# An antibody Fv against a DUF371 domain-containing protein

The target is the DUF371 domain-containing protein from Candidatus Bathyarchaeota archaeon.

Target sequence: MKHVYSFKAHGHENIRSKHQTTLMTTTDSELTPRGDCIIAVSASTGLQQLPLEIKEAAKKPETKITLTLFVEDYSFKTVGRGDSELTYSDPVDIVARKSTYTCGRTLMVDADKAATDIPETILEILQDPNTIIKIQLTYETQ

Starting Fv, numbered sequentially along each chain: VH: QVQLVQSGAEVKKPGASVKVSCKASGYTFTYSDMHWVRQAPGQGLEWMGYINIKKGRTKYNEKFRGKATMTSDTSASTAYMELSSLRSDDTAVYYCARKNGPDFGLDYWGQGTTVTVSS VL: DIVMTQSPSTLSASVGDRVTITCKASQDINDVLAWYQQKPGKAPKLLISDASKLESGVPSRFSGSGSGTEFTLTISSLQPDDFATYFCQQYLYKPRTFGQGTKLEIK

Structure prediction before any mutation:
């Protein structure tokens, strides 16, 4: 069983992508340099708005969850898993975590990459507020 | 009112180069990207690339890498596009066009500069 | 490169007709698509951004729809001023790419 969900977001001059354990998108348009996990702003969705079938897939620990970022002719991906405690209840943020911490904005746990792993070539593009970012979420269960 | 005024038509021989200018007015020049689009005689539109004015960063359609060079002069509110090693198939109308944010197409266009390459 | 395929290539219609032009992307581009109008000897004019957002100053008889890979431009009641060539453009991926154009001819 495979589910795919895509949405768009924007770049921002204050994207730093320095956070070592998380990677985050937000529907908010404002960002200071202190928000170093944020890699995209003005996202068209948070987790709450995702379809029920996707929320159900995310609750299965065996579900492989992939976040793929597309910008210009580059892509970047981070892969984690579902967890029975994932509620997908936050309407603003989407957070991929290398840890197993869960809250209403947690997309996936045990992610293999975080914001700090974004290559500099991609980061420079994300720092342009005119940049359109496509985010694709892929859910694979047996 | 936003306006983009391009330099006049050019007639060149093969092997020459040409530099087209695009002077912007009516907006903050550094807040937008400037795109370049060509249209060969009787043909459709072809995207060549853009320059981010604030940072000077360029992105080219690979087809035009090495052929086109995009620059800007922020003090003159002017973008430039230079074509090198001209060939007859570079004959076209060249447009500059503004992108005013991520959610917009190219909202304002220059009048076009006709470049004719003939022997 | 993302190929943008327009249909039809040429369309003949009368004043007052409802006209539909389609644009198909070779891959999913979300709604990151613009429509332009170009009259002979003139630069293109932006009509629609993000598949359906009408640009300021564009008559309300123009509308756009679609997402993913299939998009339409509709003129609800064709006027003499609408005689032109229309282009779609995706601007999500590099290189940005235009459709081949649709020439709208008034009978």
């Amino acid at each position: 069983m495979k589910h795919v969900y895509s949405f768009k977001a924007h770049g921002h001059e204050n994207i730093r992508s320095k956070h070592q354990t998380t990677l985050m998108t937000t529907t908010d348009s404002e960002l200071t340099p202190r928000g170093d996990c944020i890699i995209a702003v003005s996202a068209s969705t948070g987790l709450q708005q995702l379809p029920l079938e996707i929320k159900e897939a995310a609750k299965k620990p065996e579900t492989k969850i992939t976040l793929t970022l597309f910008v210009e002719d580059y892509s970047f991906k981070t892969v984690g898993r579902g967890d029975s405690e994932l509620t997908y209840s936050d309407p603003v943020d989407i957070v991929a975590r290398k840890s197993t911490y869960t809250c209403g904005r947690t997309l996936m746990v045990d992610a293999d990459k975080a914001a700090t792993d974004i290559p500099e070539t991609i980061l420079e593009i994300l720092q342009d507020p005119n940049t359109i970012i496509k985010i694709q979420l892929t859910y694979e269960t047996q | 009112q936003v306006q983009l005024v391009q330099s006049g038509a050019e007639v060149k021989k093969p092997g020459a180069s040409v530099k087209v200018s695009c002077k912007a007015s009516g907006y903050t020049f550094t807040y937008s990207d400037m795109h370049w689009v060509r249209q060969a005689p009787g043909q459709g539109l072809e995207w060549m690339g853009y320059i981010n004015i604030k940072k000077g960063r360029t992105k080219y359609n690979e087809k035009f890498r090495g052929k086109a060079t995009m620059t800007s002069d922020t003090s003159a509110s002017t973008a430039y596009m230079e074509l090198s090693s001209l060939r007859s198939d570079d004959t076209a109308v060249y447009y500059c066009a503004r992108k005013n944010g991520p959610d917009f197409g190219l909202d304002y266009w220059g009048q076009g500069t006709t470049v004719t390459v003939s022997s | 490169d993302i190929v943008m395929t327009q249909s039809p290539s040429t369309l003949s219609a009368s004043v007052g007709d409802r006209v539909t032009i389609t644009c198909k992307a070779s891959q999913d581009i979300n709604d990151v698509l613009a429509w332009y109008q170009q009259k002979p000897g003139k630069a293109p004019k932006l009509l629609i951004s993000d598949a359906s957002k009408l640009e300021s100053g564009v008559p309300s008889r123009f509308s756009g729809s679609g997402s993913g890979t299939e998009f339409t431009l509709t003129i609800s009641s064709l006027q003499p001023d609408d005689f032109a060539t229309y282009f779609c453009q995706q601007y999500l991926y590099k290189p940005r790419t235009f459709g081949q154009g649709t020439k709208l001819e008034i009978k």

None of these binders has been made or tested, so every structure and outcome is a computed prediction.

## The heavy CDR3 loop at target His10 and Asn130

The first candidate carries H:Pro102Arg (H: and L: mark the binder's heavy and light chains, and target residues have no prefix). The proline rests against His10 and Asn130. By the score, the candidate is far inferior to the starting design. No reliable binding pose emerges, so we can only infer that a long, charged side chain is a poor substitute for a compact ring that also stiffens the loop.

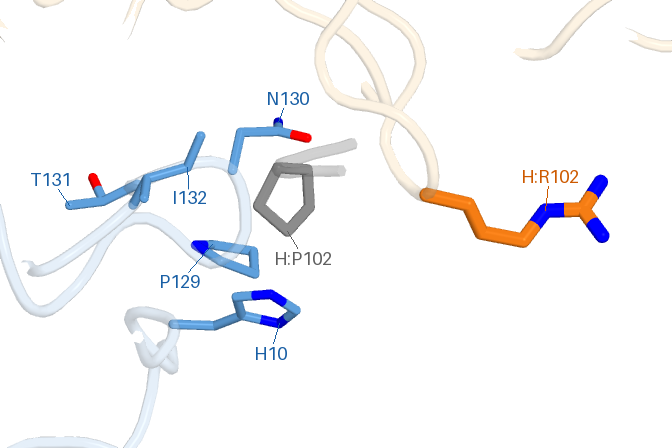
H:Pro102Arg overlaid on the earlier design's pose near His10 and Asn130, with the old side chain gray, the new one orange and target residues blue. Throughout, dashed lines are the polar contacts of just the one model drawn; a bond that most other predictions lack is treated as absent in the text.

The next candidate combines H:Pro102Leu, at the same proline, with H:Arg57His in CDR2, where the arginine lies against Ile125 and forms a salt bridge with Asp128. It too is far inferior to the start. Its placement is uncertain, and although losing the proline again is suggestive, either edit could be responsible.

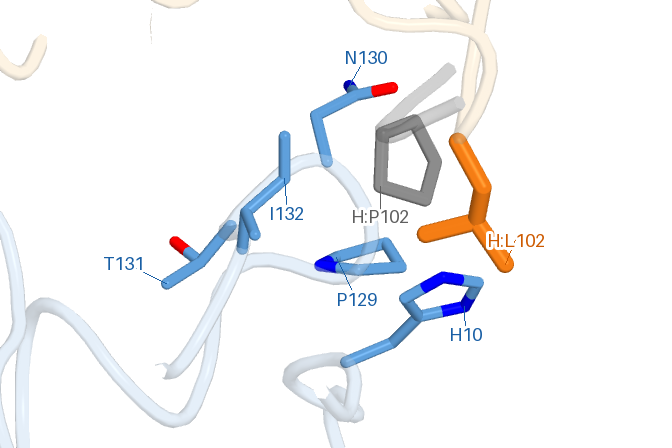
H:Pro102Leu overlaid on the earlier pose, beside His10, Asn130 and Ile132.

## Around the target's Glu72 and Asn130 loops

L:Arg96Ser replaces a light CDR3 arginine that forms a salt bridge with Glu72. This candidate is superior by the score and becomes the running best. The serine makes no lasting target contact, but the charges nearby change partners: H:Arg57 pairs with Glu72, while H:Lys59 lies against Glu72 and pairs with Asp73. L:Lys94 lets go of Asp73, and H:Asp103 loses its salt bridge to Lys8. Removing one positive side chain may let the others fit this acidic loop better.

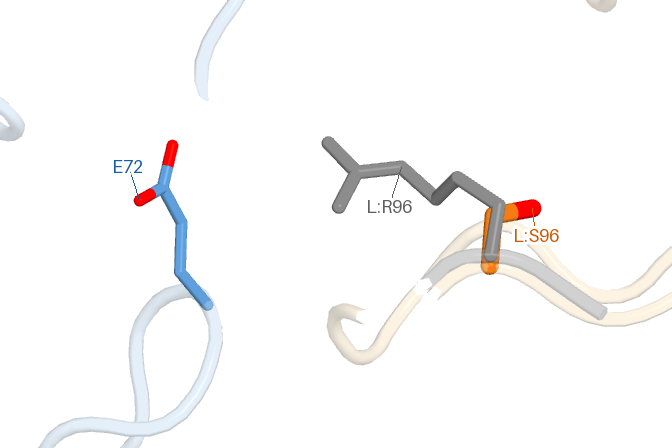
L:Arg96Ser beside target Glu72.

With that serine carried forward, H:Gly101Ala adds a methyl group to a residue whose backbone hydrogen-bonds to Asn130. The result is far inferior to the running best. The backbone bond survives and H:Pro102 gains contact with Ile132, but H:Asp103 loses its hydrogen bond to His10. Glycine allows backbone shapes that alanine resists, so the edit may strain the loop.

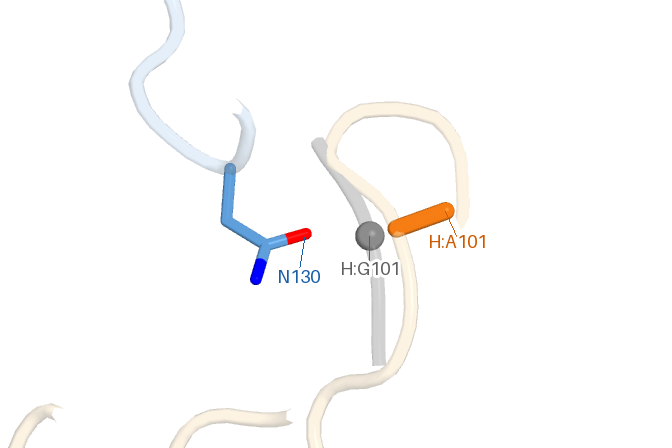
H:Gly101Ala next to target Asn130.

H:Asn52Ser shortens a CDR2 side chain that hydrogen-bonds to Asp128. The score puts it about level with the running best, and the edit is not kept. Serine only grazes Asp128. Meanwhile, Asn130 trades its hydrogen bond with H:Gly101 for one with H:Asp33, and H:Pro102 reaches Ile132. The bond to Asp128 seems either dispensable or offset by these shifts.

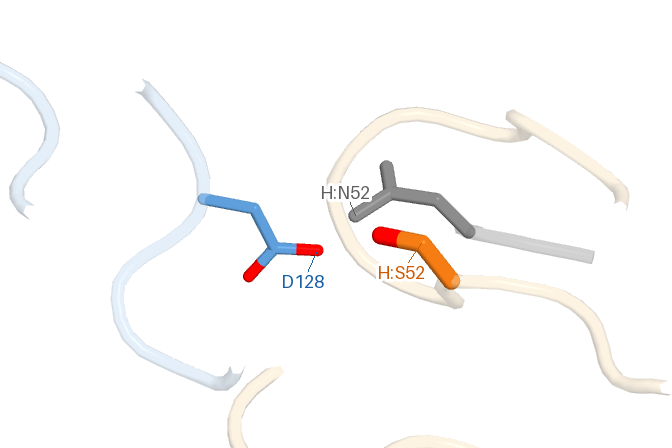
H:Asn52Ser with target Asp128.

In light CDR3, L:Tyr93Trp enlarges a ring that leans on Phe70 and whose hydroxyl hydrogen-bonds to Lys134. This candidate is far inferior by the score. Tryptophan touches both residues but makes no such bond, and H:Pro102 again meets Ile132. The contacts change little for so large a drop; perhaps the bulkier ring fits awkwardly.

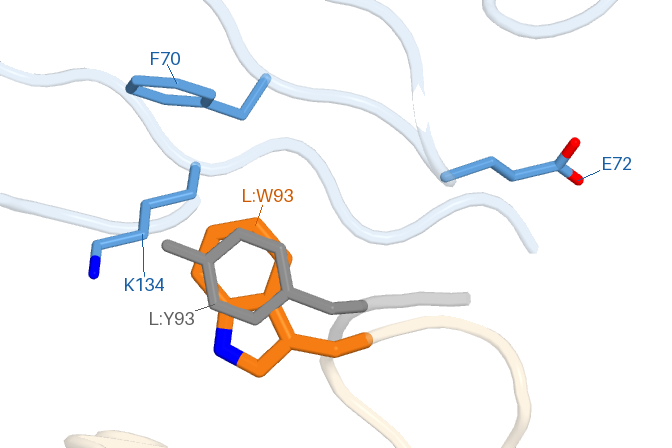
L:Tyr93Trp among target Phe70, Glu72 and Lys134.

H:Asp33Asn and H:Lys59Leu come together. The aspartate touches Asn130 and sits near the like charge of Asp128, while the lysine lies against Glu72 and pairs with Asp73. The combination proves far inferior to the running best. No dependable pose is predicted. Leucine cannot form the salt bridge, which is a plausible cost, but the effects of the two edits cannot be separated.

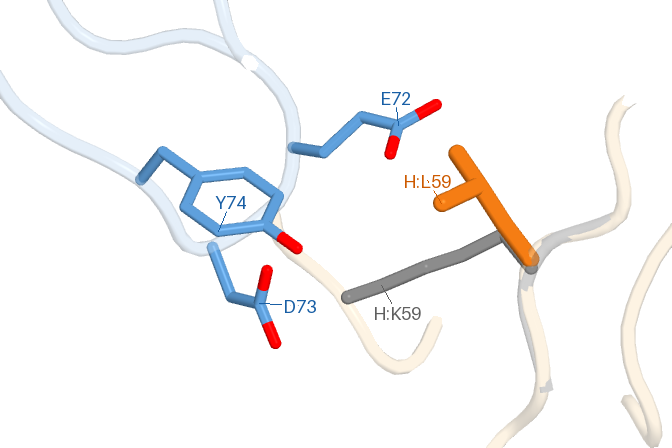
H:Lys59Leu overlaid on the earlier pose, near Glu72, Asp73 and Tyr74.

## Light CDR1 and the target's strands

L:Asp28Gln removes the charge from a residue that forms a salt bridge with Lys134. By the score it is far inferior. The binder cannot be placed with confidence, though one reasonable inference is that negative charge is useful near this lysine.

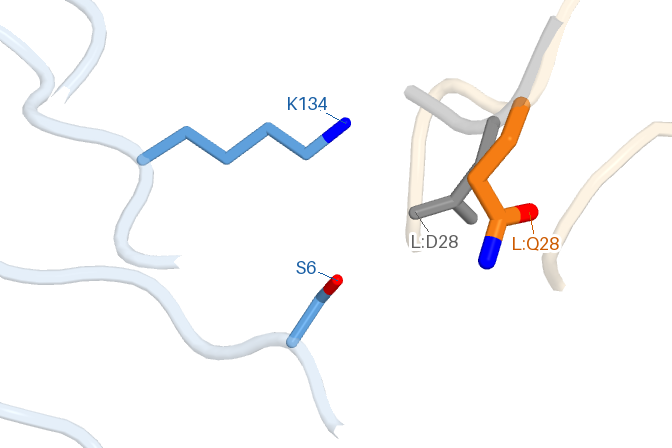
L:Asp28Gln with target Ser6 and Lys134.

L:Asn30Trp puts a large aromatic ring where asparagine only brushes Ser6, Phe7 and Lys8. The candidate is far inferior to the running best. Tryptophan does settle against these residues and Lys134, and H:Pro102 gains Ile132. However, L:Val32 and L:Leu92 both lose their contact with Ile132, and the L:Asp28 salt bridge breaks. The ring probably makes room for itself at the expense of its neighbours' packing.

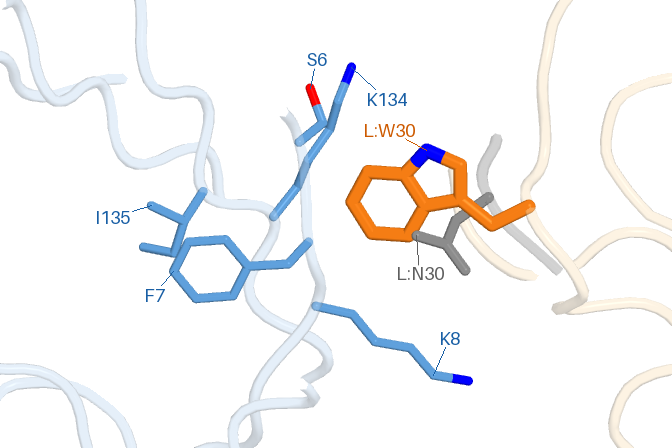
L:Asn30Trp beside target Ser6, Phe7, Lys8 and Lys134.

## Side chains facing the target's loops

The next candidate pairs H:Asn52Ala with L:Lys94Ala. The asparagine hydrogen-bonds to Asp128, while the lysine rests against Glu72 and shares a backbone-to-backbone hydrogen bond with it. The pair is superior by the score, and both edits join L:Ser96 in the running best.

L:Ala94 preserves the contacts with Glu72, so they do not require a long side chain. H:Ala52 hardly reaches Asp128, but new hydrogen bonds link H:Asp33 and the H:Tyr31 backbone to Asn130, and H:Lys55 to Gln127. L:Tyr91 loses contact with Ile132. Trimming may let the heavy chain settle against the Asn130 loop, though neither edit can be credited alone.

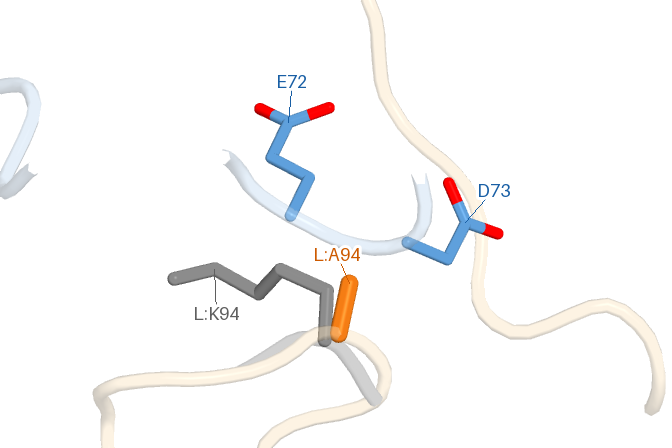
L:Lys94Ala next to target Glu72 and Asp73.

H:Lys99Asp reverses the charge of a heavy CDR3 residue that makes only glancing contact with Asn130. It comes out far inferior to the running best. There is no trustworthy pose, and so faint a contact does not explain the loss. The lysine may support the loop's shape, or added negative charge may be unwelcome against a site rich in acidic residues.

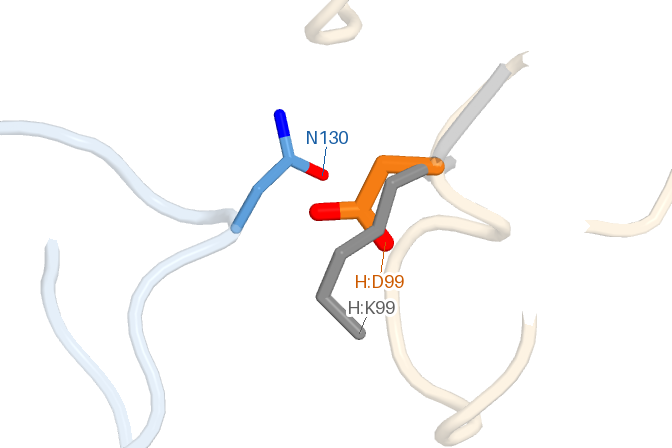
H:Lys99Asp overlaid on the earlier pose, near Asn130.

L:Ala94Asn places a polar amide on the residue that touches Glu72 and bonds to its backbone. The score rates this candidate far inferior. Asparagine still touches Glu72, but the backbone bond is gone, as is the bond from H:Tyr31 to Asn130, while L:Tyr91 regains Ile132. Both lysine and alanine support the backbone pairing, so the likely problem is asparagine's effect on local geometry rather than its length.

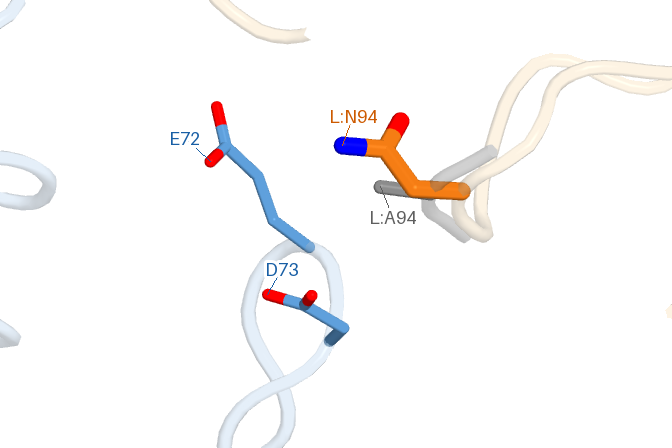
L:Ala94Asn with target Glu72 and Asp73.

## The light chain around target Ile132 and Lys134

L:Leu92Arg replaces a leucine that nestles against Ile132 and Lys134. This candidate is far inferior by the score. Its pose is unresolved, but the chemistry suggests a reason: arginine brings a charge to a nonpolar contact, right beside a positive target lysine.

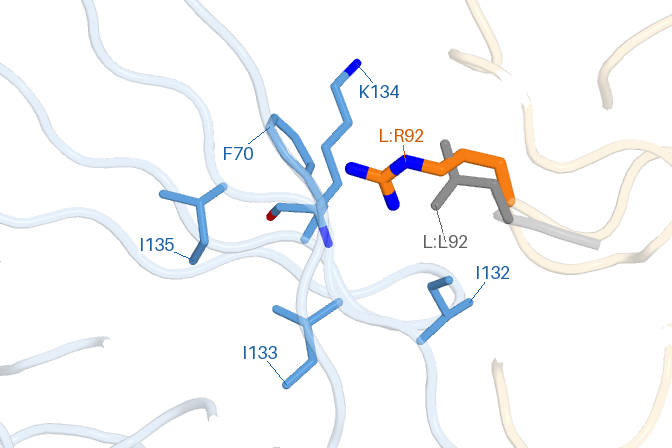
L:Leu92Arg overlaid on the earlier pose, near Phe70, Ile132 and Lys134.

L:Asn30Leu revisits the CDR1 asparagine, which now just skims Ser6 and Phe7. The candidate is superior by the score and takes over as the running best. Leucine lies across Ser6, Phe7, Lys8 and Lys134, and L:Asp28 adds a backbone hydrogen bond to Lys134. It reaches the same residues as tryptophan while leaving its neighbours' contacts intact. A medium-sized nonpolar side chain probably suits this strand surface, where the hydrocarbon stems of the lysines offer something to pack against.

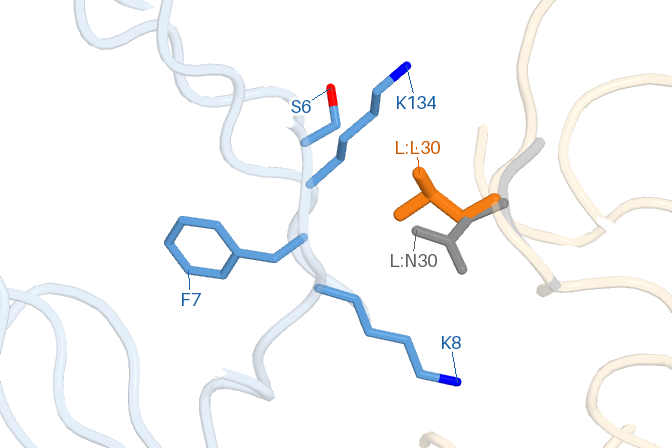
L:Asn30Leu beside target Ser6, Phe7, Lys8 and Lys134.

On that background, L:Tyr93Phe removes the hydroxyl that bonds to Lys134 from the ring that touches Phe70. The score is essentially unchanged, and tyrosine stays. Phenylalanine keeps the Phe70 contact without the hydrogen bond. This suggests that the ring matters most, and that tryptophan's drawback is its size or shape.

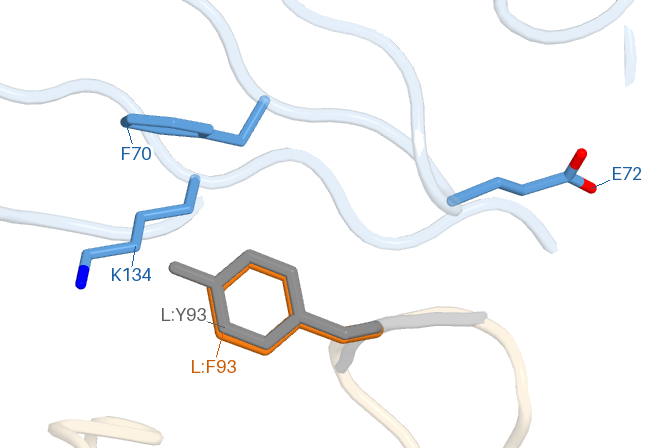
L:Tyr93Phe among target Phe70, Glu72 and Lys134.

L:Asp28Glu lengthens the acidic residue that holds Lys134 through a salt bridge and a backbone hydrogen bond. It is about equal to the running best by the score and is not carried forward. Glutamate scarcely contacts Lys134, so those particular bonds appear dispensable. Compare glutamine, similar in size but neutral: negative charge in the vicinity may be what counts, although the two edits sit on different backgrounds.

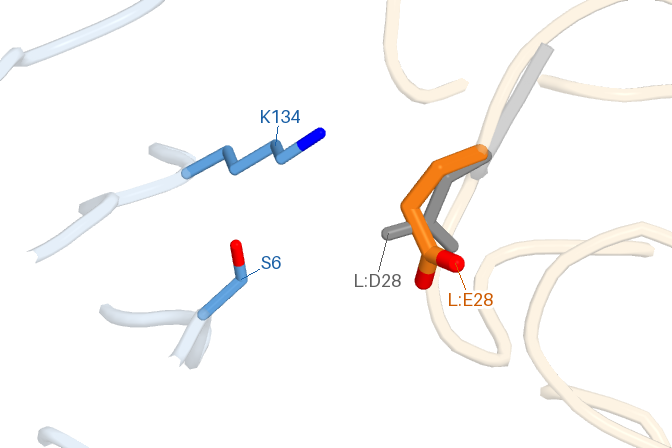
L:Asp28Glu with target Ser6 and Lys134.

## The whole interface

The best design overall carries H:Asn52Ala, L:Asn30Leu, L:Lys94Ala and L:Arg96Ser. It is far superior to the start by the score, and its interface is predicted with confidence.

Its sequence: VH: QVQLVQSGAEVKKPGASVKVSCKASGYTFTYSDMHWVRQAPGQGLEWMGYIAIKKGRTKYNEKFRGKATMTSDTSASTAYMELSSLRSDDTAVYYCARKNGPDFGLDYWGQGTTVTVSS VL: DIVMTQSPSTLSASVGDRVTITCKASQDILDVLAWYQQKPGKAPKLLISDASKLESGVPSRFSGSGSGTEFTLTISSLQPDDFATYFCQQYLYAPSTFGQGTKLEIK

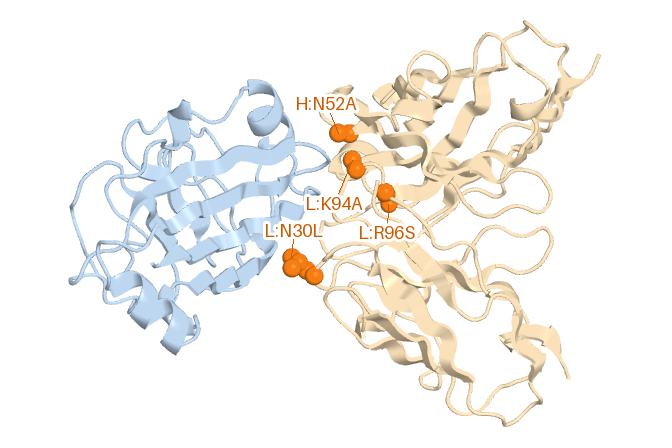
The whole final complex, with the target pale blue, the binder pale orange and the side chains that differ from the start as orange spheres.

On the target's strands, the predictions favor moderately sized nonpolar side chains: L:Leu30 across Ser6 to Lys8, L:Val32 and L:Leu92 on Ile132, and tyrosine or phenylalanine at L:93 against Phe70. Acidic residues border this patch, with L:Asp31 and L:Asp50 at Lys8, and aspartate or glutamate at L:28 near Lys134.

At the target's acidic loops, the favored design takes its positive charges from the heavy chain. H:Lys54 pairs with Glu13, H:Arg57 with Glu72 and Asp128, and H:Lys59 with Asp73. Small residues sit at H:52, L:94 and L:96, with the L:94 backbone bonded to Glu72. Against His10 and Asn130, the predictions favor keeping H:Gly101 and H:Pro102, along with the nearby H:Lys99.

They disfavor tryptophan at L:30 or L:93, arginine at L:92 or H:102, glutamine at L:28, asparagine at L:94, aspartate at H:99 and even an added methyl at H:101. An added contact is most likely to improve predicted binding when it leaves the neighbouring packing and backbone bonds in place.